User: The target is a DUF4878 domain-containing protein from Nocardia.

Target sequence: MAVVSGCSNSPALLPDSPERAVRDHIAAAGAGDVATLRRLACGNLAEQMAVRSDEQVRTAFNRFYEPKPDKFSASAPTGDSVSVLGFYTGVTDLDIAFDTEQHGRWQVCEVRKGNGVFGPRPGPFP

Starting binder: GTDVLRNLHKNTVENINEEKLSDKEKQQMKDLARDLVKEAIKLARKGKLTEKNADKAASRVYKKSGLTSDYIEMFLKKLGKVAVKRYRDSQQ

Predicted structure:
């Protein structure tokens, strides 16, 4: 039974990055992992989930990230906030933007899908 | 016409204002969007607004800015692709 050599800080407890938060959020959505979706959420996204059952949250994210964005880039920070722009290879009329904030670790506070650069922006919730 | 490209510019500026970005980054993106759309209109008037030429125009605008922001570069490249599609669709 091998013990993995520890660094001075546990990687699982360190703040990650805005992009890592976005990727983990998308993975949780695809897996139907509502507990993780709630844990990784902040701001409006967390508020919208808080008033909904697990089934309602799972349904709202069902296929929401299909197709899956495949390129991301993060803005310069504004305080503890970073915007992450997502890109869909081969689809010109689809983009996606995430608001992320650092609350010990990075969380996703808002997601908006558009039909162009920052166009109309439905989220997963009405 | 090129009215669709002017509308794209107007909508892009409005959309940038709605993003959770610093005032500095918003202004940089708005200025660069204006420059790119001017290039796109010029290309369209010559019958040369293609994805390749729009990508080159986005690269030129980005390099001239002197900025080192992958976010802004990705935004400009996306805007160029959208410009081509909107213009092509408007030509029927």
């Amino acid at each position: 039974m091998a013990v993995v050599s520890g660094c001075s800080n546990s990687p699982a407890l360190l703040p990650d990055s805005p992009e890592r938060a976005v990727r983990d959020h998308i993975a949780a959505a695809g897996a139907g992992d509502v507990a993780t979706l709630r844990r990784l959420a902040c701001g409006n996204l967390a508020e919208q989930m808080a008033v909904r059952s697990d089934e309602q949250v799972r349904t709202a994210f069902n296929r929401f990230y299909e197709p899956k964005p495949d390129k991301f880039s993060a803005s310069a920070p504004t305080g503890d906030s970073v915007s992450v722009l997502g890109f869909y290879t081969g689809v010109t009329d689809l983009d996606i933007a995430f608001d992320t904030e650092q609350h010990g670790r990075w969380q996703v506070c808002e997601v908006r899908k558009g039909n162009g650069v920052f166009g109309p922006r439905p989220g997963p919730f009405p | 016409g090129t009215d669709v490209l002017r509308n794209l510019h107007k909508n892009t500026v409005e959309n940038i204002n709605e993003e959770k970005l610093s005032d500095k980054e918003k202004q940089q993106m708005k200025d660069l969007a204006r420059d790119l759309v001017k290039e796109a209109i010029k290309l369209a008037r010559k019958g040369k607004l293609t994805e390749k030429n729009a990508d080159k125009a986005a690269s030129r605008v980005y390099k001239k800015s002197g900025l080192t922001s992958d976010y802004i570069e990705m935004f400009l490249k996306k805007l160029g692709k959208v410009a081509v599609k909107r213009y092509r669709d408007s030509q029927q």

Expert: All structures and binding effects here are model predictions, not experimental findings.

User: Binder N15, in helix 1, touches target F118 and hydrogen-bonds to V117, F118 and R121. Does N to Q at position 15 improve predicted binding?

Expert: No, it's roughly neutral, so the start remains the incumbent. Q15 rests against F118 and R121 without those hydrogen bonds, suggesting they contribute little.

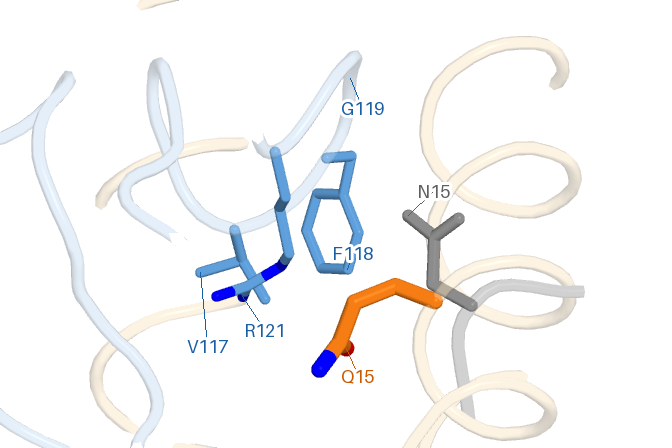
N to Q at position 15 (old side chain gray, new orange) beside target V117, F118 and R121 (blue). Only one of the repeated predictions is pictured each time, with dashes for its possible hydrogen bonds; the text goes by what most predictions agree on, which may be fewer bonds.

User: K85, in helix 4, lies against target T92 and salt-bridges D93. Is the mutant with K to P at position 85 predicted to bind worse than the incumbent?

Expert: No, they're comparable, and K85 stays. Proline only grazes T92, so the salt bridge seems dispensable.

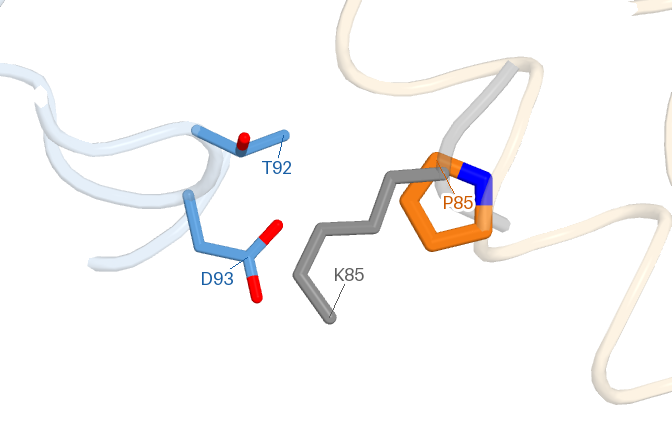
K to P at position 85, with target T92 and D93.

User: Loop residue L21 brushes target S75, T78 and S83. Might L to T at position 21 weaken predicted binding?

Expert: Yes, it weakens it. T21 settles against S75, while binder E19 loses its salt bridge to target R112. The shorter side chain may shift the loop.

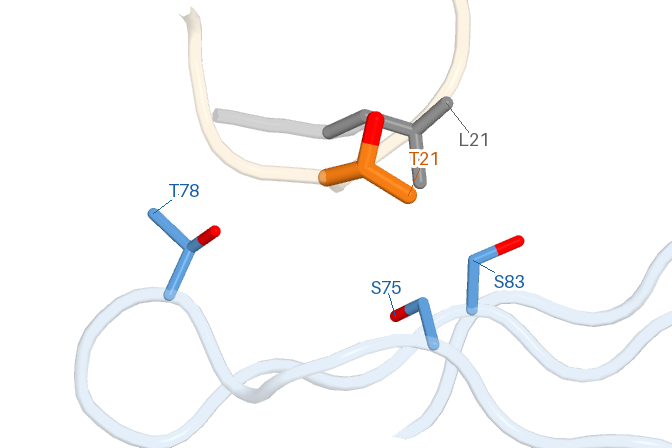
L to T at position 21, with target S75, T78 and S83.

User: F75, in helix 4, sits against target V117 and F118. Does F to T at position 75 improve predicted binding?

Expert: No, it makes it worse. T75 only skims L85, F87 and V117, and binder E19 and Y71 lose hold of target R112 and S83, respectively. Threonine is probably too small for this hydrophobic patch.

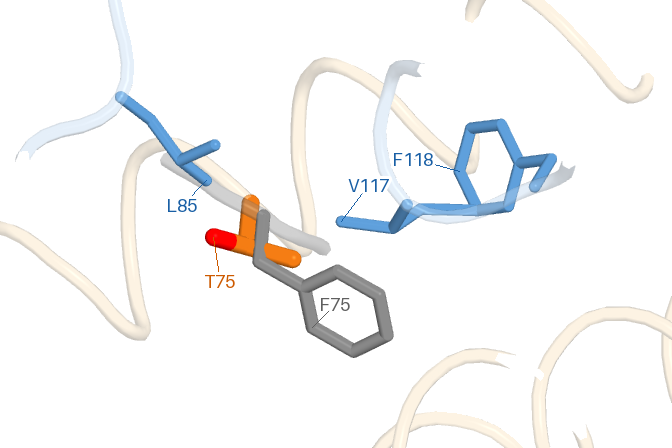
F to T at position 75, with target L85, V117 and F118.

User: Loop residue E19 salt-bridges target R112 and R121, close to negative D99, while K85 pairs with D93. Is E to R at position 19 with K to G at position 85 predicted to be worse than the incumbent?

Expert: Yes, worse, and the model cannot place this mutant reliably. R19 might repel the target's arginines and glycine might loosen the helix, but the effects can't be separated.

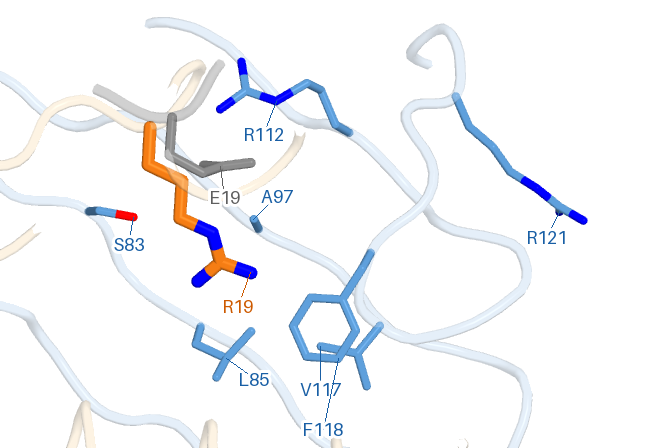
E to R at position 19, with target R112 and R121.

User: K78, in helix 4, touches target F87 and V117 and hydrogen-bonds to the T92 and L94 backbone. Could K to H at position 78 make a weaker binder in the model?

Expert: Not weaker; stronger, in fact, and it becomes the incumbent. H78 keeps F87 and V117 and hydrogen-bonds to D95. A polar ring likely suits a spot where hydrophobic residues adjoin an acid.

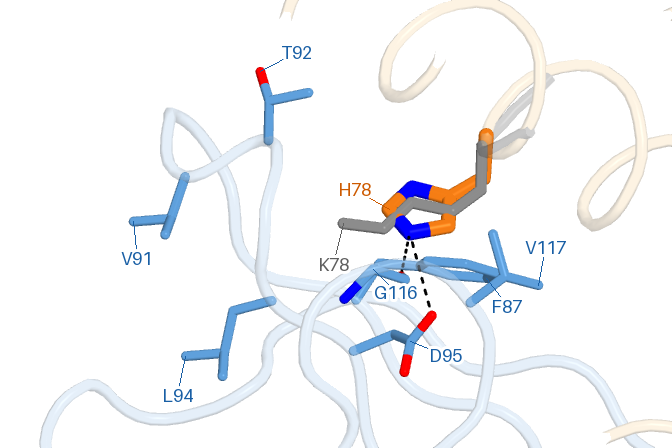
K to H at position 78, with target F87, D95 and V117.

User: Y71, in helix 4, lies along target S73, A74, S75 and L85, hydrogen-bonding to S83 and, through its backbone, S73. Does Y to F at position 71 improve predicted binding?

Expert: No, it makes it far worse, leaving the binder's position uncertain. Only the hydroxyl is removed, which suggests its bond to S83 is important.

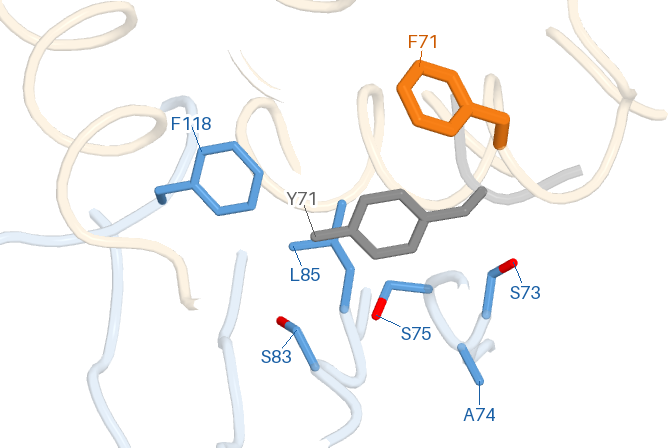
Y to F at position 71, overlaid on the earlier pose, with target S73, S83 and L85.

User: From that same S83-bonded tyrosine, is Y to H at position 71 predicted to be worse than the incumbent?

Expert: Yes, far worse, with no dependable placement. Histidine can hydrogen-bond, but is probably too short to reach S83.

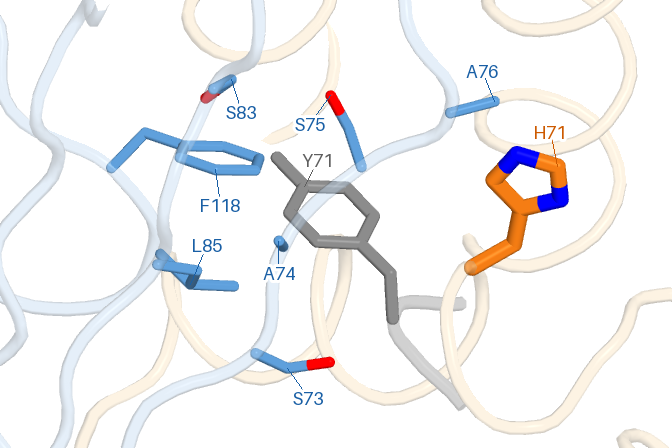
Y to H at position 71, overlaid on the earlier pose, with target S73, S83 and L85.

User: N15 touches target F118 and bonds to the V117 and F118 backbone. I wonder whether N to W at position 15 weakens predicted binding.

Expert: It strengthens it, giving a new incumbent. W15 lies against both L85 and F118, plausibly burying more hydrophobic surface. Binder Y71 regains close contact with target S83, though binder R86 loses a salt bridge to D93.

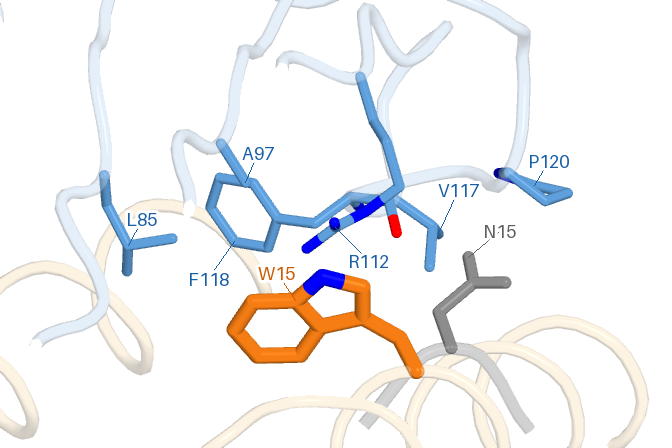
N to W at position 15, with target L85 and F118.

User: With W15 spanning target L85 and F118, does W to K at position 15 improve predicted binding?

Expert: No, it makes it worse. K15 touches F118 and G119 but leaves L85. Binder I16 and M29 move against F118, apparently without making up for the ring.

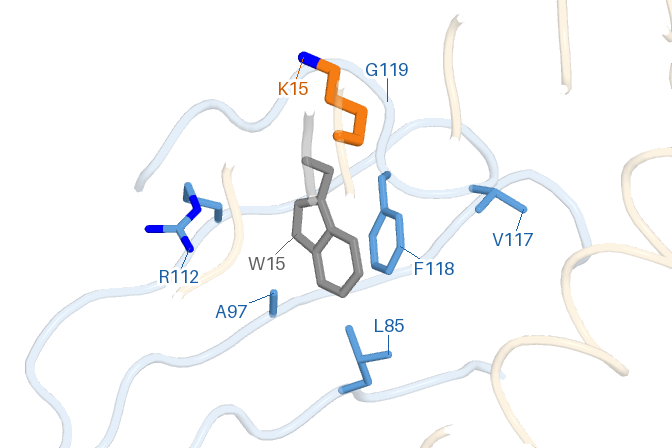
W to K at position 15, with target L85, F118 and G119.

User: W15 covers target L85 and F118, and L21 grazes S75, T78 and S83. Is W to L at position 15 with L to I at position 21 predicted to be worse than the incumbent?

Expert: Yes, far worse. L15 keeps only F118, and I21 grazes the same residues as before. Binder H78 and V82 lose close contact with target D95 and G116. Losing the broad ring may matter, but neither mutation is isolated.

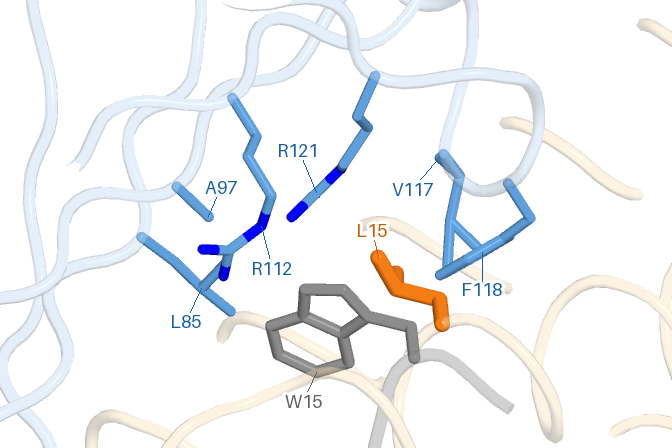
W to L at position 15, with target L85 and F118.

User: E19 now bonds to target S83 and R112, and R86, in helix 4, to the N115 backbone. Would E to H at position 19 with R to T at position 86 weaken predicted binding?

Expert: Yes, it would. H19 rests on A97, and T86 makes no lasting contact. Binder E18, L21 and Y71 gain contacts that seemingly don't replace the lost polar bonds. Either mutation could be responsible.

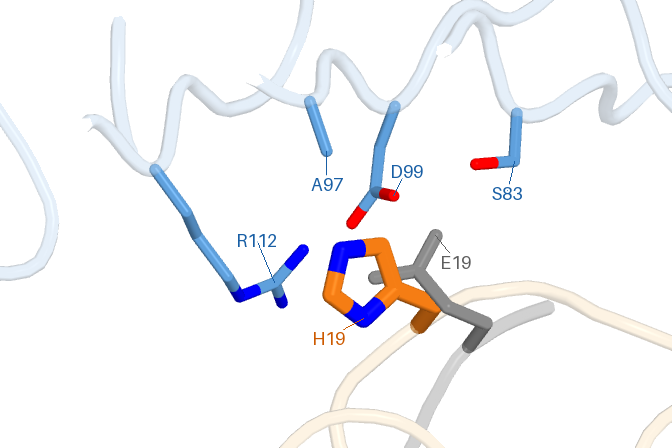
E to H at position 19, with target S83, A97 and R112.

User: F75 currently leans on target F118. Does F to E at position 75 improve predicted binding?

Expert: No, it makes it far worse, and no trustworthy complex emerges. Burying a charge beside F118 is probably costlier than the threonine was.

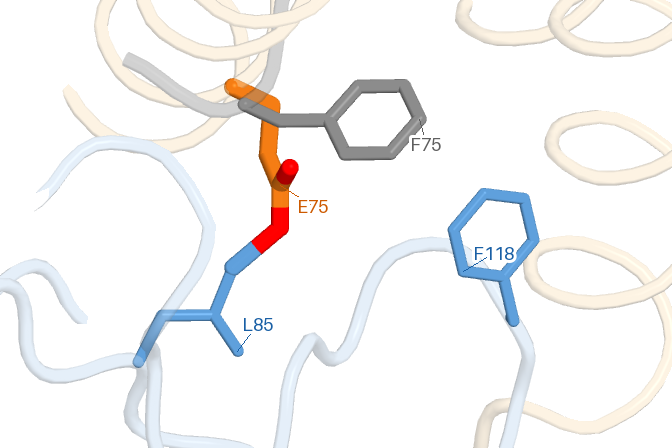
F to E at position 75, with target L85 and F118.

User: H78 touches target F87 and F118 and hydrogen-bonds to D95. Is the reversion, H to K at position 78, predicted to be worse than the incumbent?

Expert: Yes, far worse. K78 keeps those neighbors but bonds to the V91, T92 and L94 backbone instead of D95. The ring and its D95 bond seem more valuable.

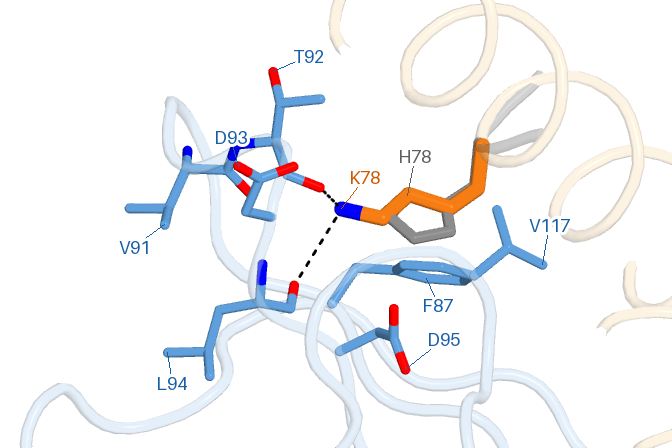
H to K at position 78, with target F87, T92, L94 and D95.

User: Y71 still lines target S73 through S75 and L85, and bonds to S83. Might Y to N at position 71 weaken predicted binding?

Expert: Yes, greatly, and the docking is unreliable. Asparagine lacks the ring and probably the reach to S83.

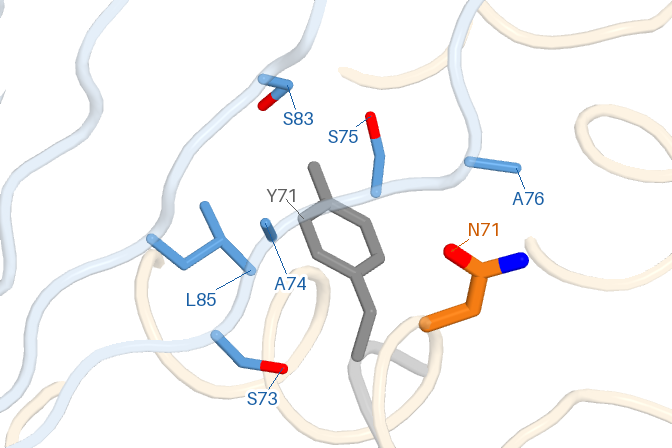
Y to N at position 71, overlaid on the earlier pose, with target S73, S83 and L85.

User: M74, in helix 4, contacts target K71, S73 and F87. Does M to K at position 74 improve predicted binding?

Expert: Yes, and it becomes the incumbent. K74 keeps only F87, while binder N11 gains target V117. These contacts don't clearly explain the improvement.

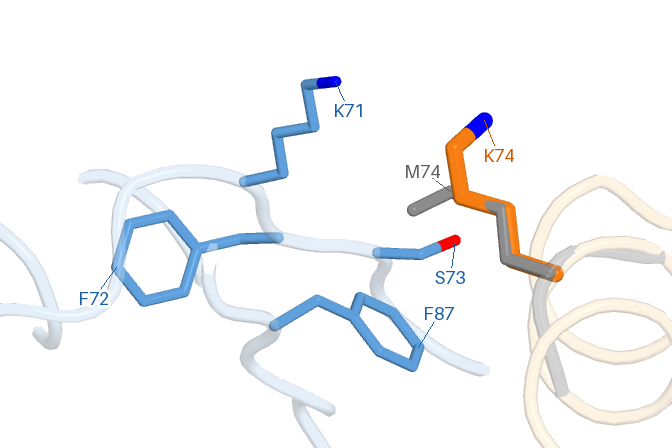
M to K at position 74, with target K71, S73 and F87.

User: E18, in helix 1, has no stable target contact, and loop residue K20 salt-bridges target E101. Is E to R at position 18 with K to R at position 20 predicted to be worse than the incumbent?

Expert: No, it's better, and both carry forward. R18 brushes G119, while R20 keeps the salt bridge, lies against E101 and hydrogen-bonds to S81. Arginine's broader charged group may help, though neither mutation can be credited alone.

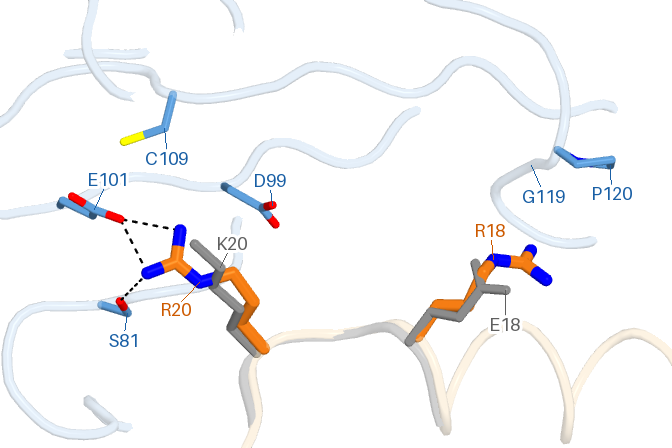
E to R at position 18 and K to R at position 20, with target S81, E101 and G119.

User: Y71 bonds to target S83, and H78 to D95. Could Y to F at position 71 with H to K at position 78 weaken predicted binding?

Expert: Yes, greatly. F71 stays in place without the S83 bond, and K78 trades D95 for the T92 and L94 backbone. Binder K85 regains its D93 salt bridge, while N11 loses V117. Each mutation was also harmful alone, so both likely contribute.

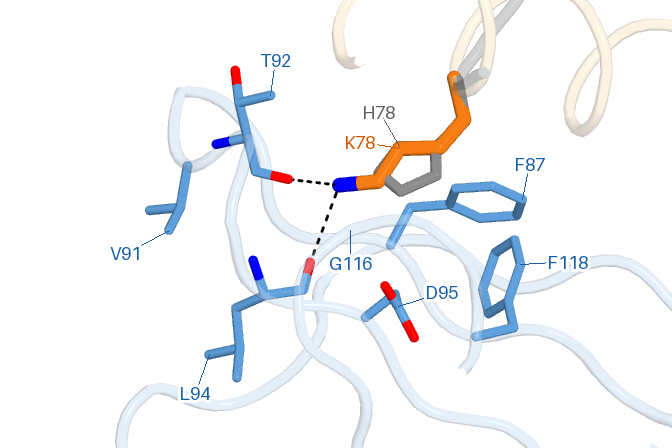
H to K at position 78, with target F87, T92, L94 and D95.

User: Which design is best overall, and what does this target want?

Expert: The best carries W15, R18, R20, K74 and H78. It is predicted to bind far better than the start, with a confidently modelled interface.

Final sequence: GTDVLRNLHKNTVEWINRERLSDKEKQQMKDLARDLVKEAIKLARKGKLTEKNADKAASRVYKKSGLTSDYIEKFLKHLGKVAVKRYRDSQQ

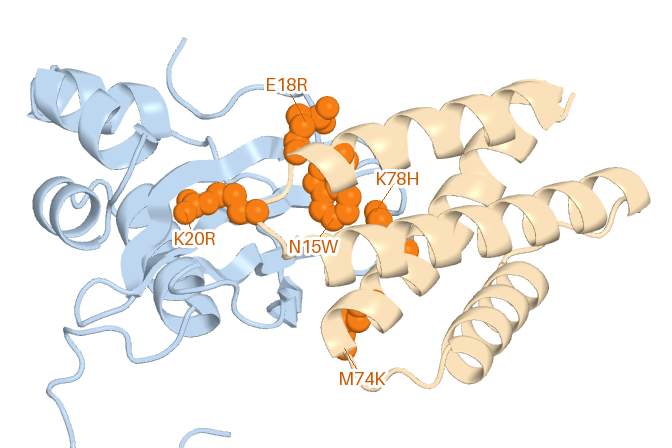
The final complex, with the target pale blue, the binder pale orange and side chains differing from the start as orange spheres.

The predictions favor aromatic binder residues over the target's hydrophobic patch: W15 across L85 and F118, Y71 with its hydroxyl reaching S83, and H78 between F87 and D95. F75 also seems worth keeping, although it has no steady target contact in the final model.

Around these, they favor K74 beside target F87 and retaining L21. Evidence for an acidic residue at 19 facing target R112, and for arginines at 18 and 20, the latter facing E101, comes only from paired mutations. Position 85 appears tolerant.

They disfavor replacing Y71, small polar or charged residues at 75, and lysine at 15 or 78.